The target was the late competence development protein ComFB, from Pseudomonadota.

Target sequence: MSVLEQIHNHHEGEVVEAIARHLKDHPGFAGDADVLGDIACLALNRLPPRYIRHSVDYAFYRSEQERLETARAIEEAVQYAFAFVTRREPR

Starting binder, a nanobody numbered sequentially along its chain: EVQLVESGGGLVQPGGSLRLSCAASGGTFRILGMGWFRQAPGKEREFVAAIFVRSGSTAYADSVKGRFTISADNSKNTAYLQMNSLKPEDTAVYYCAKIGVLFRFDWGQGTLVTVSS

All structures and binding effects described here are model predictions, not experimental findings.

The first candidate carried Phe52Tyr in the binder's CDR2 and, computationally, bound unfavorably compared with the starting design. Phe52 had rested against the target's Val16, Glu17 and Ala20. Tyrosine adds only a hydroxyl, which may have been hard to accommodate in this design, but the variant had no reliable pose from which to judge. The starting design remained the incumbent.

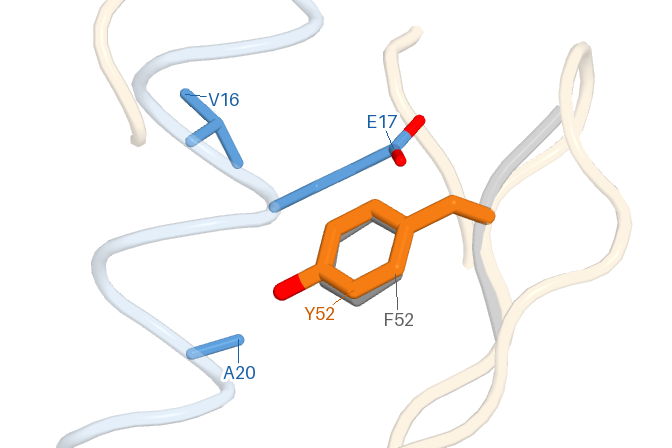
Phe52Tyr is overlaid on the earlier pose beside target Val16, Glu17 and Ala20, with the old side chain gray, the new one orange and target residues blue. Here and below, any dashes link polar atoms that lie close in one sampled model; the discussion ignores those that don't recur across predictions.

For the combination of Leu32Phe, Phe52Trp and Phe103Leu, predicted binding was lower. In CDR1, Leu32 had lain against target Gly13 and Val16, while Phe103 in CDR3 had covered target Val16, Ile19 and Leu36. The swaps enlarged two side chains and shrank another around the same Val16, possibly spoiling their fit. No dependable pose emerged, and all three were dropped.

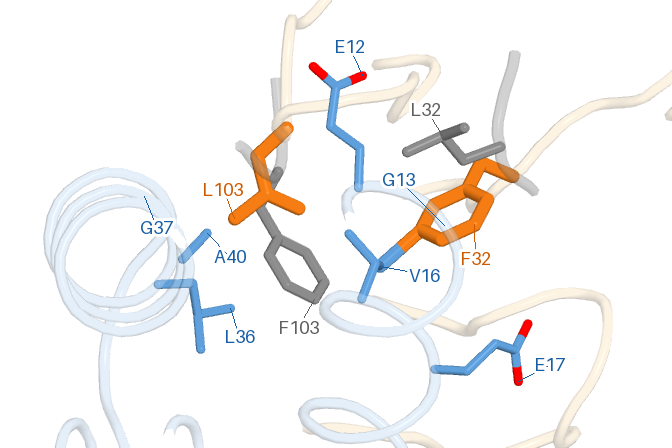
Phe103Leu and Leu32Phe are shown with target residues including Gly13, Val16 and Leu36.

For the Phe105Leu variant, we would expect binding to be stronger than the incumbent's. The CDR3 ring had leaned on target Ala33 and Leu36, whereas leucine only grazed Ala30 and Leu36. The binder's Phe103 gained contact with target Ala20 and Leu23, although its Arg54 lost both its packing on target Glu14 and its salt bridge to Glu17. A smaller neighbor may have let Phe103 settle better on the hydrophobic surface. This candidate became the incumbent.

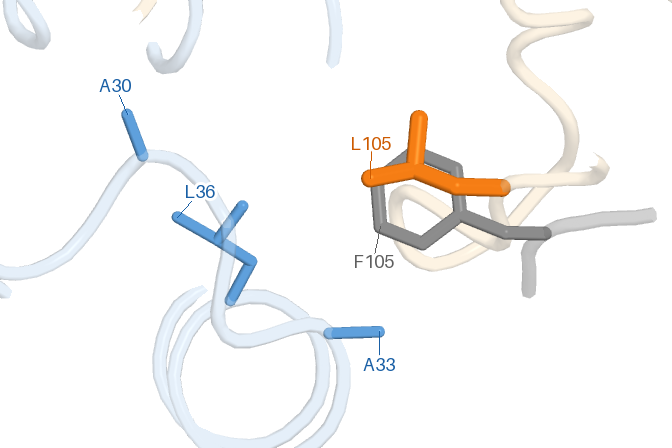
Phe105Leu is shown with target Ala30, Ala33 and Leu36.

The candidate with Phe29Gly and Ser57Ile gained predicted affinity. Position 29 in CDR1 had no lasting target contact before or after. In CDR2, Ser57 had hydrogen-bonded to target Glu17, and isoleucine instead lay against Ala20 and Arg21, where a methyl group and the arginine's aliphatic stem offer nonpolar surface.

The pose also shifted. The binder's Leu32 picked up target Gly13, and framework Phe47 moved from target Leu23 to Ala30 and Gly31. Binder Arg30 left target His8, and binder Phe37 left target Ala30. The isoleucine's packing was a plausible source of the gain, but the swaps were not separated. Both were carried forward.

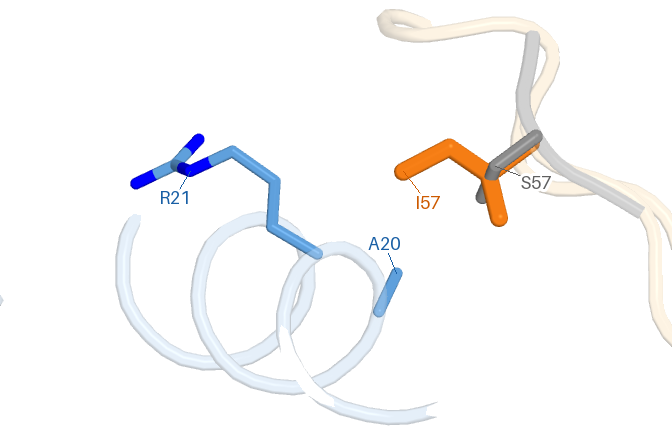
Ser57Ile is shown with target Ala20 and Arg21, the old binder overlaid on the new pose.

With Leu32Tyr and Phe103Leu, the binder was computed to bind far less favorably than the incumbent. Tyr32 kept the contacts with target Gly13 and Val16 and added packing and a hydrogen bond to Glu12, while binder Arg30 gained both kinds of contact with target His8. Leu103, however, reached only target Ile19 and Leu36, giving up the ring's hold on Val16 and Gly37. That lost coverage may have outweighed the additions, and the pair was discarded.

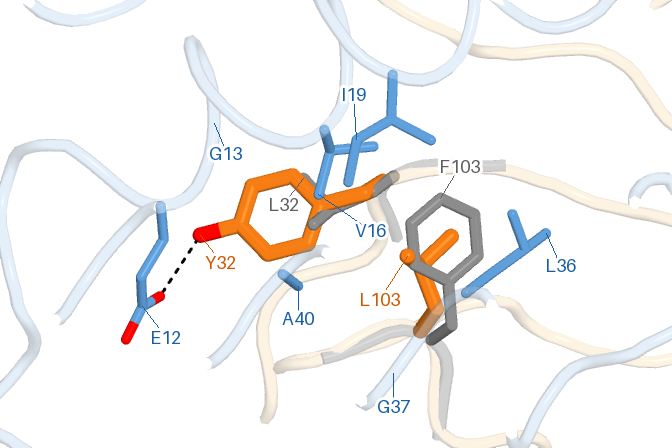
Phe103Leu and Leu32Tyr are shown with target residues including Glu12, Val16, Ile19 and Leu36.

For Leu32Val, Phe52Thr and Leu105Val together, modelled binding was much lower. In the incumbent, Leu32 met target Gly13 and Val16, Phe52 covered Val16, Ala20 and Leu23, and Leu105 touched Ala33. Each replacement was shorter and branched close to the backbone, so the binder probably lost reach in several places. Its placement on the target was uncertain, and the incumbent stayed.

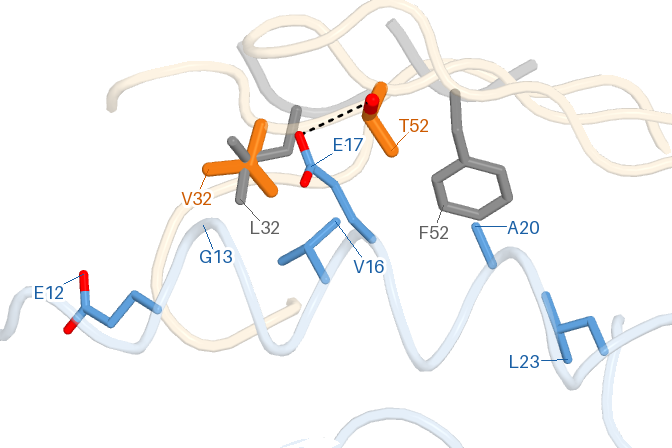
Phe52Thr and Leu32Val are shown with target residues including Gly13, Val16, Ala20 and Leu23.

We would expect the candidate with Gly100Asn, Leu102Asp and Phe103Val, all in CDR3, to bind far more weakly than the incumbent. Gly100 had only brushed target Val16, but Leu102 had sat on Ala40 and Cys41, and Phe103 had spanned Val16, Ile19, Leu36 and Gly37. Placing a charge against nonpolar surface and removing a broad ring could each be costly. No trustworthy pose was found, and none of the swaps was kept.

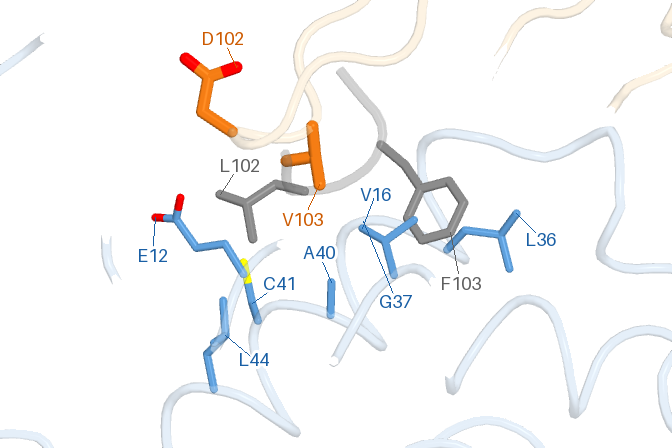
Phe103Val and Leu102Asp are overlaid on the earlier pose near target Val16, Leu36, Ala40 and Cys41.

The variant with Leu32Tyr alone roughly kept its predicted affinity. Tyrosine again added packing and a hydrogen bond to target Glu12 while retaining Gly13 and Val16. Binder Arg30 again engaged target His8, and binder Phe103 extended to target Ala40. These extra contacts brought no clear benefit, perhaps because exposed polar groups are already well served by water, and Leu32 was retained. The comparison also pointed to Phe103Leu as the cause of the large drop when the two swaps were paired.

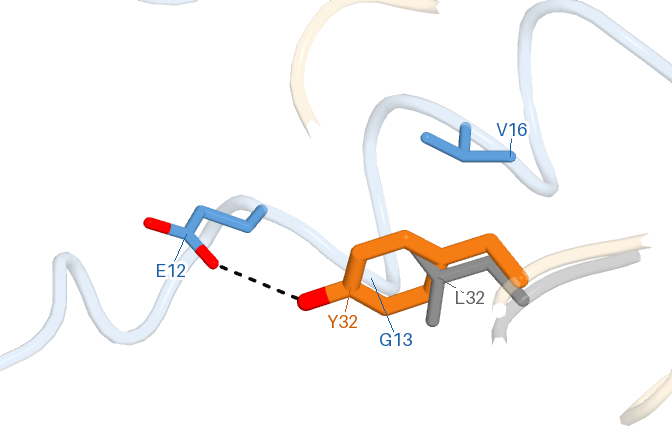
Leu32Tyr is shown with target Glu12, Gly13 and Val16.

Computationally, the binder carrying Phe52Tyr, Val53Leu and Val101Pro bound favorably compared with the incumbent. Tyr52 covered target Val16, Ala20 and Leu23 just as phenylalanine had. Leu53 in CDR2, like valine, only skimmed target Glu17, and Pro101 in CDR3 preserved the contact with Glu12. The only addition was binder Phe103 reaching target Ala40, so the contacts explained little.

Proline might have steadied the loop, but no swap could be credited individually. Phe52Tyr had fared worse alone in the starting design, so either its effect depended on the surroundings or its companions compensated for it. All three entered the new incumbent.

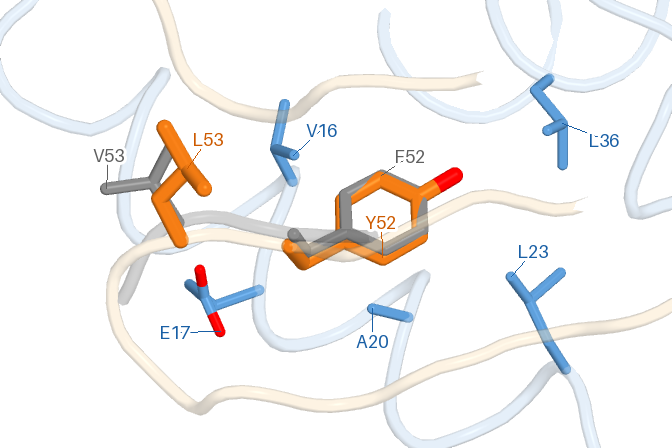
Phe52Tyr and Val53Leu are shown with target residues including Val16, Glu17, Ala20 and Leu23.

For Ser55Gly with Pro101Asp, predicted binding fell steeply. Ser55 in CDR2 had hydrogen-bonded to target Glu17 through both backbone and side chain, and Pro101 had rested on target Glu12. Glycine removed the hydroxyl, while aspartate introduced a negative charge where a glutamate had been the partner. Either could have contributed, but the pose was too uncertain to tell, and both were set aside.

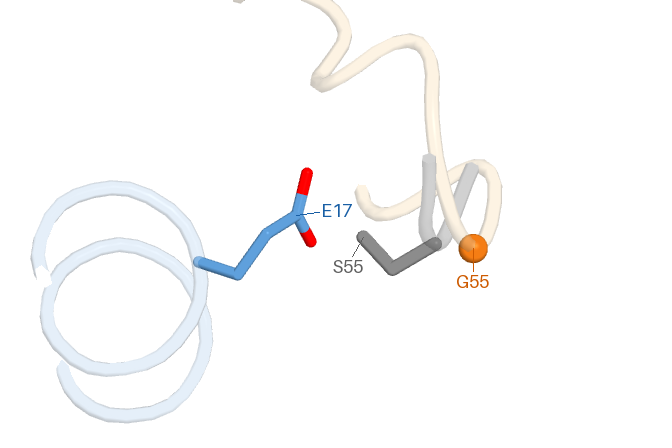
Ser55Gly is overlaid on the earlier pose beside target Glu17.

For Phe103Pro, we would expect binding to be much weaker than the incumbent's. Phe103 had stretched across target Val16, Ile19, Leu36, Gly37 and Ala40, where the small glycine and alanine leave room for a flat ring. Proline cannot fill such a space and also constrains the backbone. Although no credible pose resulted, this single swap supported the importance of the phenylalanine, which was kept.

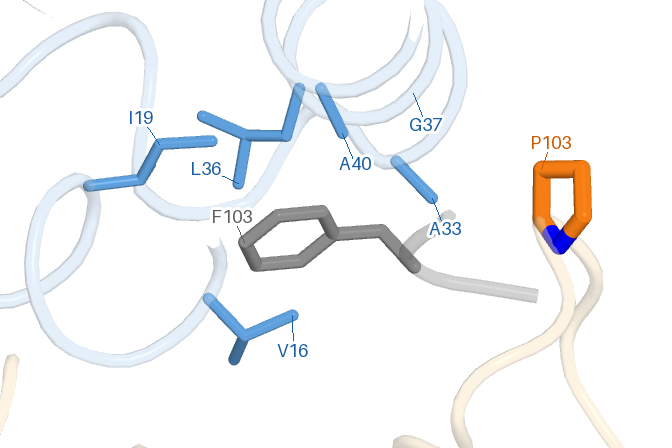
Phe103Pro is overlaid on the earlier pose among target residues including Val16, Ile19, Leu36, Gly37 and Ala40.

The variant with Thr28Asn and Ser55Arg lost a great deal of predicted affinity. Thr28 in CDR1 had touched target Met1, and Ser55 had supplied hydrogen bonds to target Glu17. Arginine complements a glutamate in charge, but it may have been too long for a site where serine bonded at close range. The complex could not be placed with confidence, the threonine's share was unknown, and the incumbent stood.

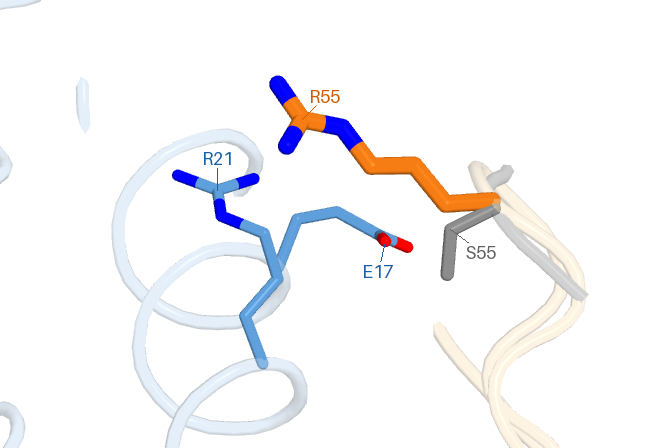
Ser55Arg is overlaid on the earlier pose beside target Glu17 and Arg21.

The binder carrying Ile57Asp was computed to bind less favorably than the incumbent. Aspartate still lay against target Arg21, but it lost isoleucine's contact with Ala20 and brought its negative charge close to Glu17. Repulsion and reduced nonpolar packing probably both counted, and the neighboring arginine did not make up for them. Ile57 stayed.

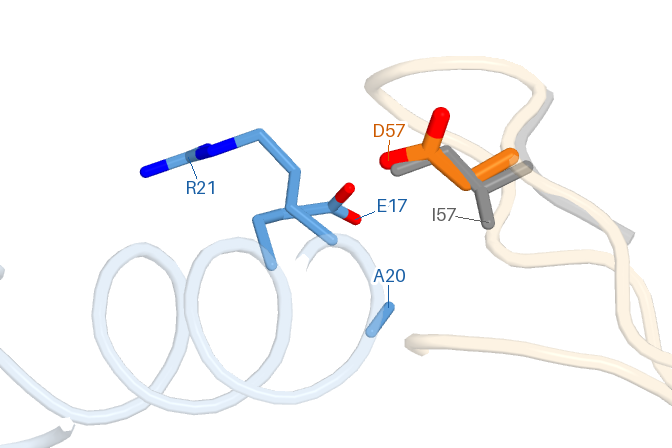
Ile57Asp is shown with target Glu17, Ala20 and Arg21.

For Tyr52Val, modelled binding was far lower. The ring had covered target Val16, Ala20 and Leu23, whereas valine made only glancing contact with Val16, Glu17 and Ala20. Binder Arg54 and Ser55 also lost their hydrogen bonds to target Glu17, in exchange for some packing of Ser55 on Glu17 and of binder Leu32 on target Glu12. The ring therefore seemed both to cover the helix and to position the rest of CDR2, and it was retained.

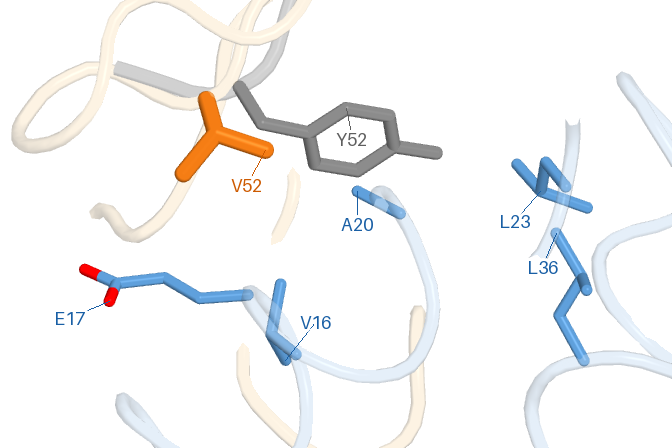
Tyr52Val is shown with target residues including Val16, Glu17, Ala20 and Leu23.

With Thr28Met, Ser55Asn and Leu102Ile, we would expect much weaker binding than the incumbent's. The original residues had met target Met1, Glu17, and the Ala40 and Cys41 pair, respectively. Asparagine remains polar and isoleucine remains hydrophobic, but both change the shape presented to the target, which may have mattered. With no reliable pose, the cause stayed unresolved, and the swaps were dropped.

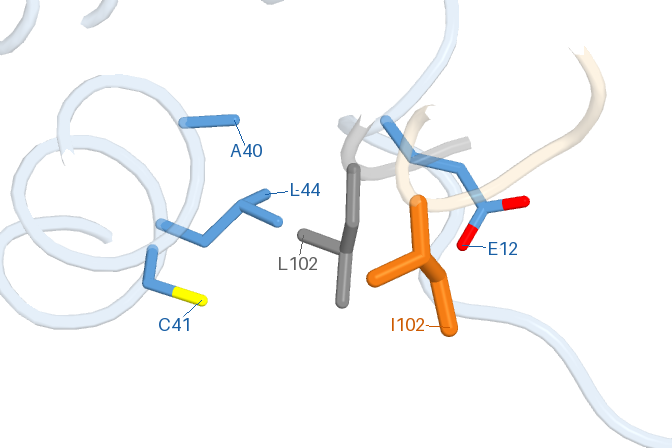
Leu102Ile is overlaid on the earlier pose near target Glu12, Ala40, Cys41 and Leu44.

The candidate with Leu53Lys, Leu102Lys and Phe103Leu lost much of its predicted affinity. Leu53 had hardly met target Glu17, but the other swaps put a charge at the position facing target Ala40 and Cys41 and removed the ring that spanned Val16, Ile19, Leu36, Gly37 and Ala40. The earlier result with Phe103Leu made it a likely contributor, though no convincing pose was available. The incumbent was unchanged.

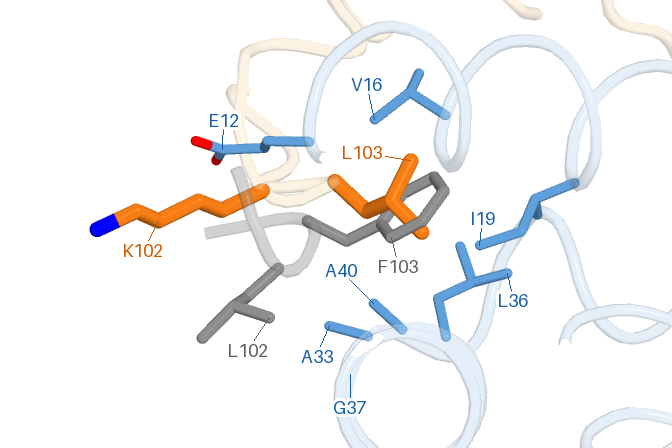
Phe103Leu and Leu102Lys are shown with target residues including Val16, Ile19, Leu36 and Ala40.

Computationally, the binder carrying Leu53His bound comparably to the incumbent. Histidine, like leucine, only brushed target Glu17, suggesting that this side chain lay at the margin of the interface and could tolerate a change in polarity. Leu53 was kept.

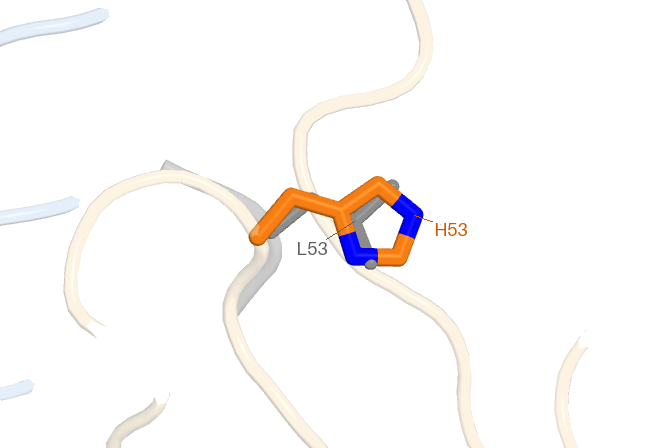
Leu53His is shown with no target residue close enough to be drawn.

The best design overall carried Phe29Gly, Phe52Tyr, Val53Leu, Ser57Ile, Val101Pro and Phe105Leu. It was predicted to bind far better than the starting design, with moderate confidence in the modelled interface.

Final binder: EVQLVESGGGLVQPGGSLRLSCAASGGTGRILGMGWFRQAPGKEREFVAAIYLRSGITAYADSVKGRFTISADNSKNTAYLQMNSLKPEDTAVYYCAKIGPLFRLDWGQGTLVTVSS

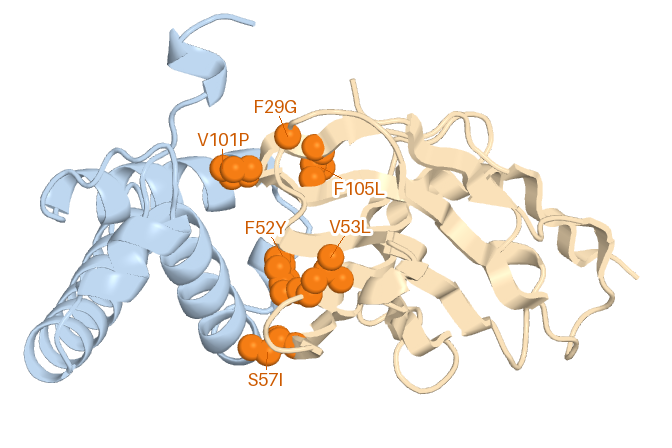
The final complex is shown with the target pale blue, the binder pale orange and side chains that differ from the start as orange spheres.

Taken together, the predictions favored broad hydrophobic coverage of the target's helices. The clearest preferences were for phenylalanine at binder position 103, over target Val16, Ile19, Leu36, Gly37 and Ala40, and an aromatic ring at binder position 52, over target Val16, Ala20 and Leu23. Around these, the favored binder had isoleucine at 57 against target Ala20 and Arg21, and leucine rather than phenylalanine at 105 near target Ala33.

The predictions also supported keeping the binder's small, hydrogen-bonding Ser55 at target Glu17 and its nonpolar Leu102 on target Ala40 and Cys41, although both were only ever replaced alongside other swaps. Binder Pro101 against target Glu12 likewise belonged to a favorable combination. There was more latitude at binder position 32, which took leucine or tyrosine, and at 53, which took leucine or histidine. The predictions argued against shrinking either central ring, placing an acidic side chain near target Glu17 and, more tentatively, putting charges at binder position 102 or an aspartate at 101.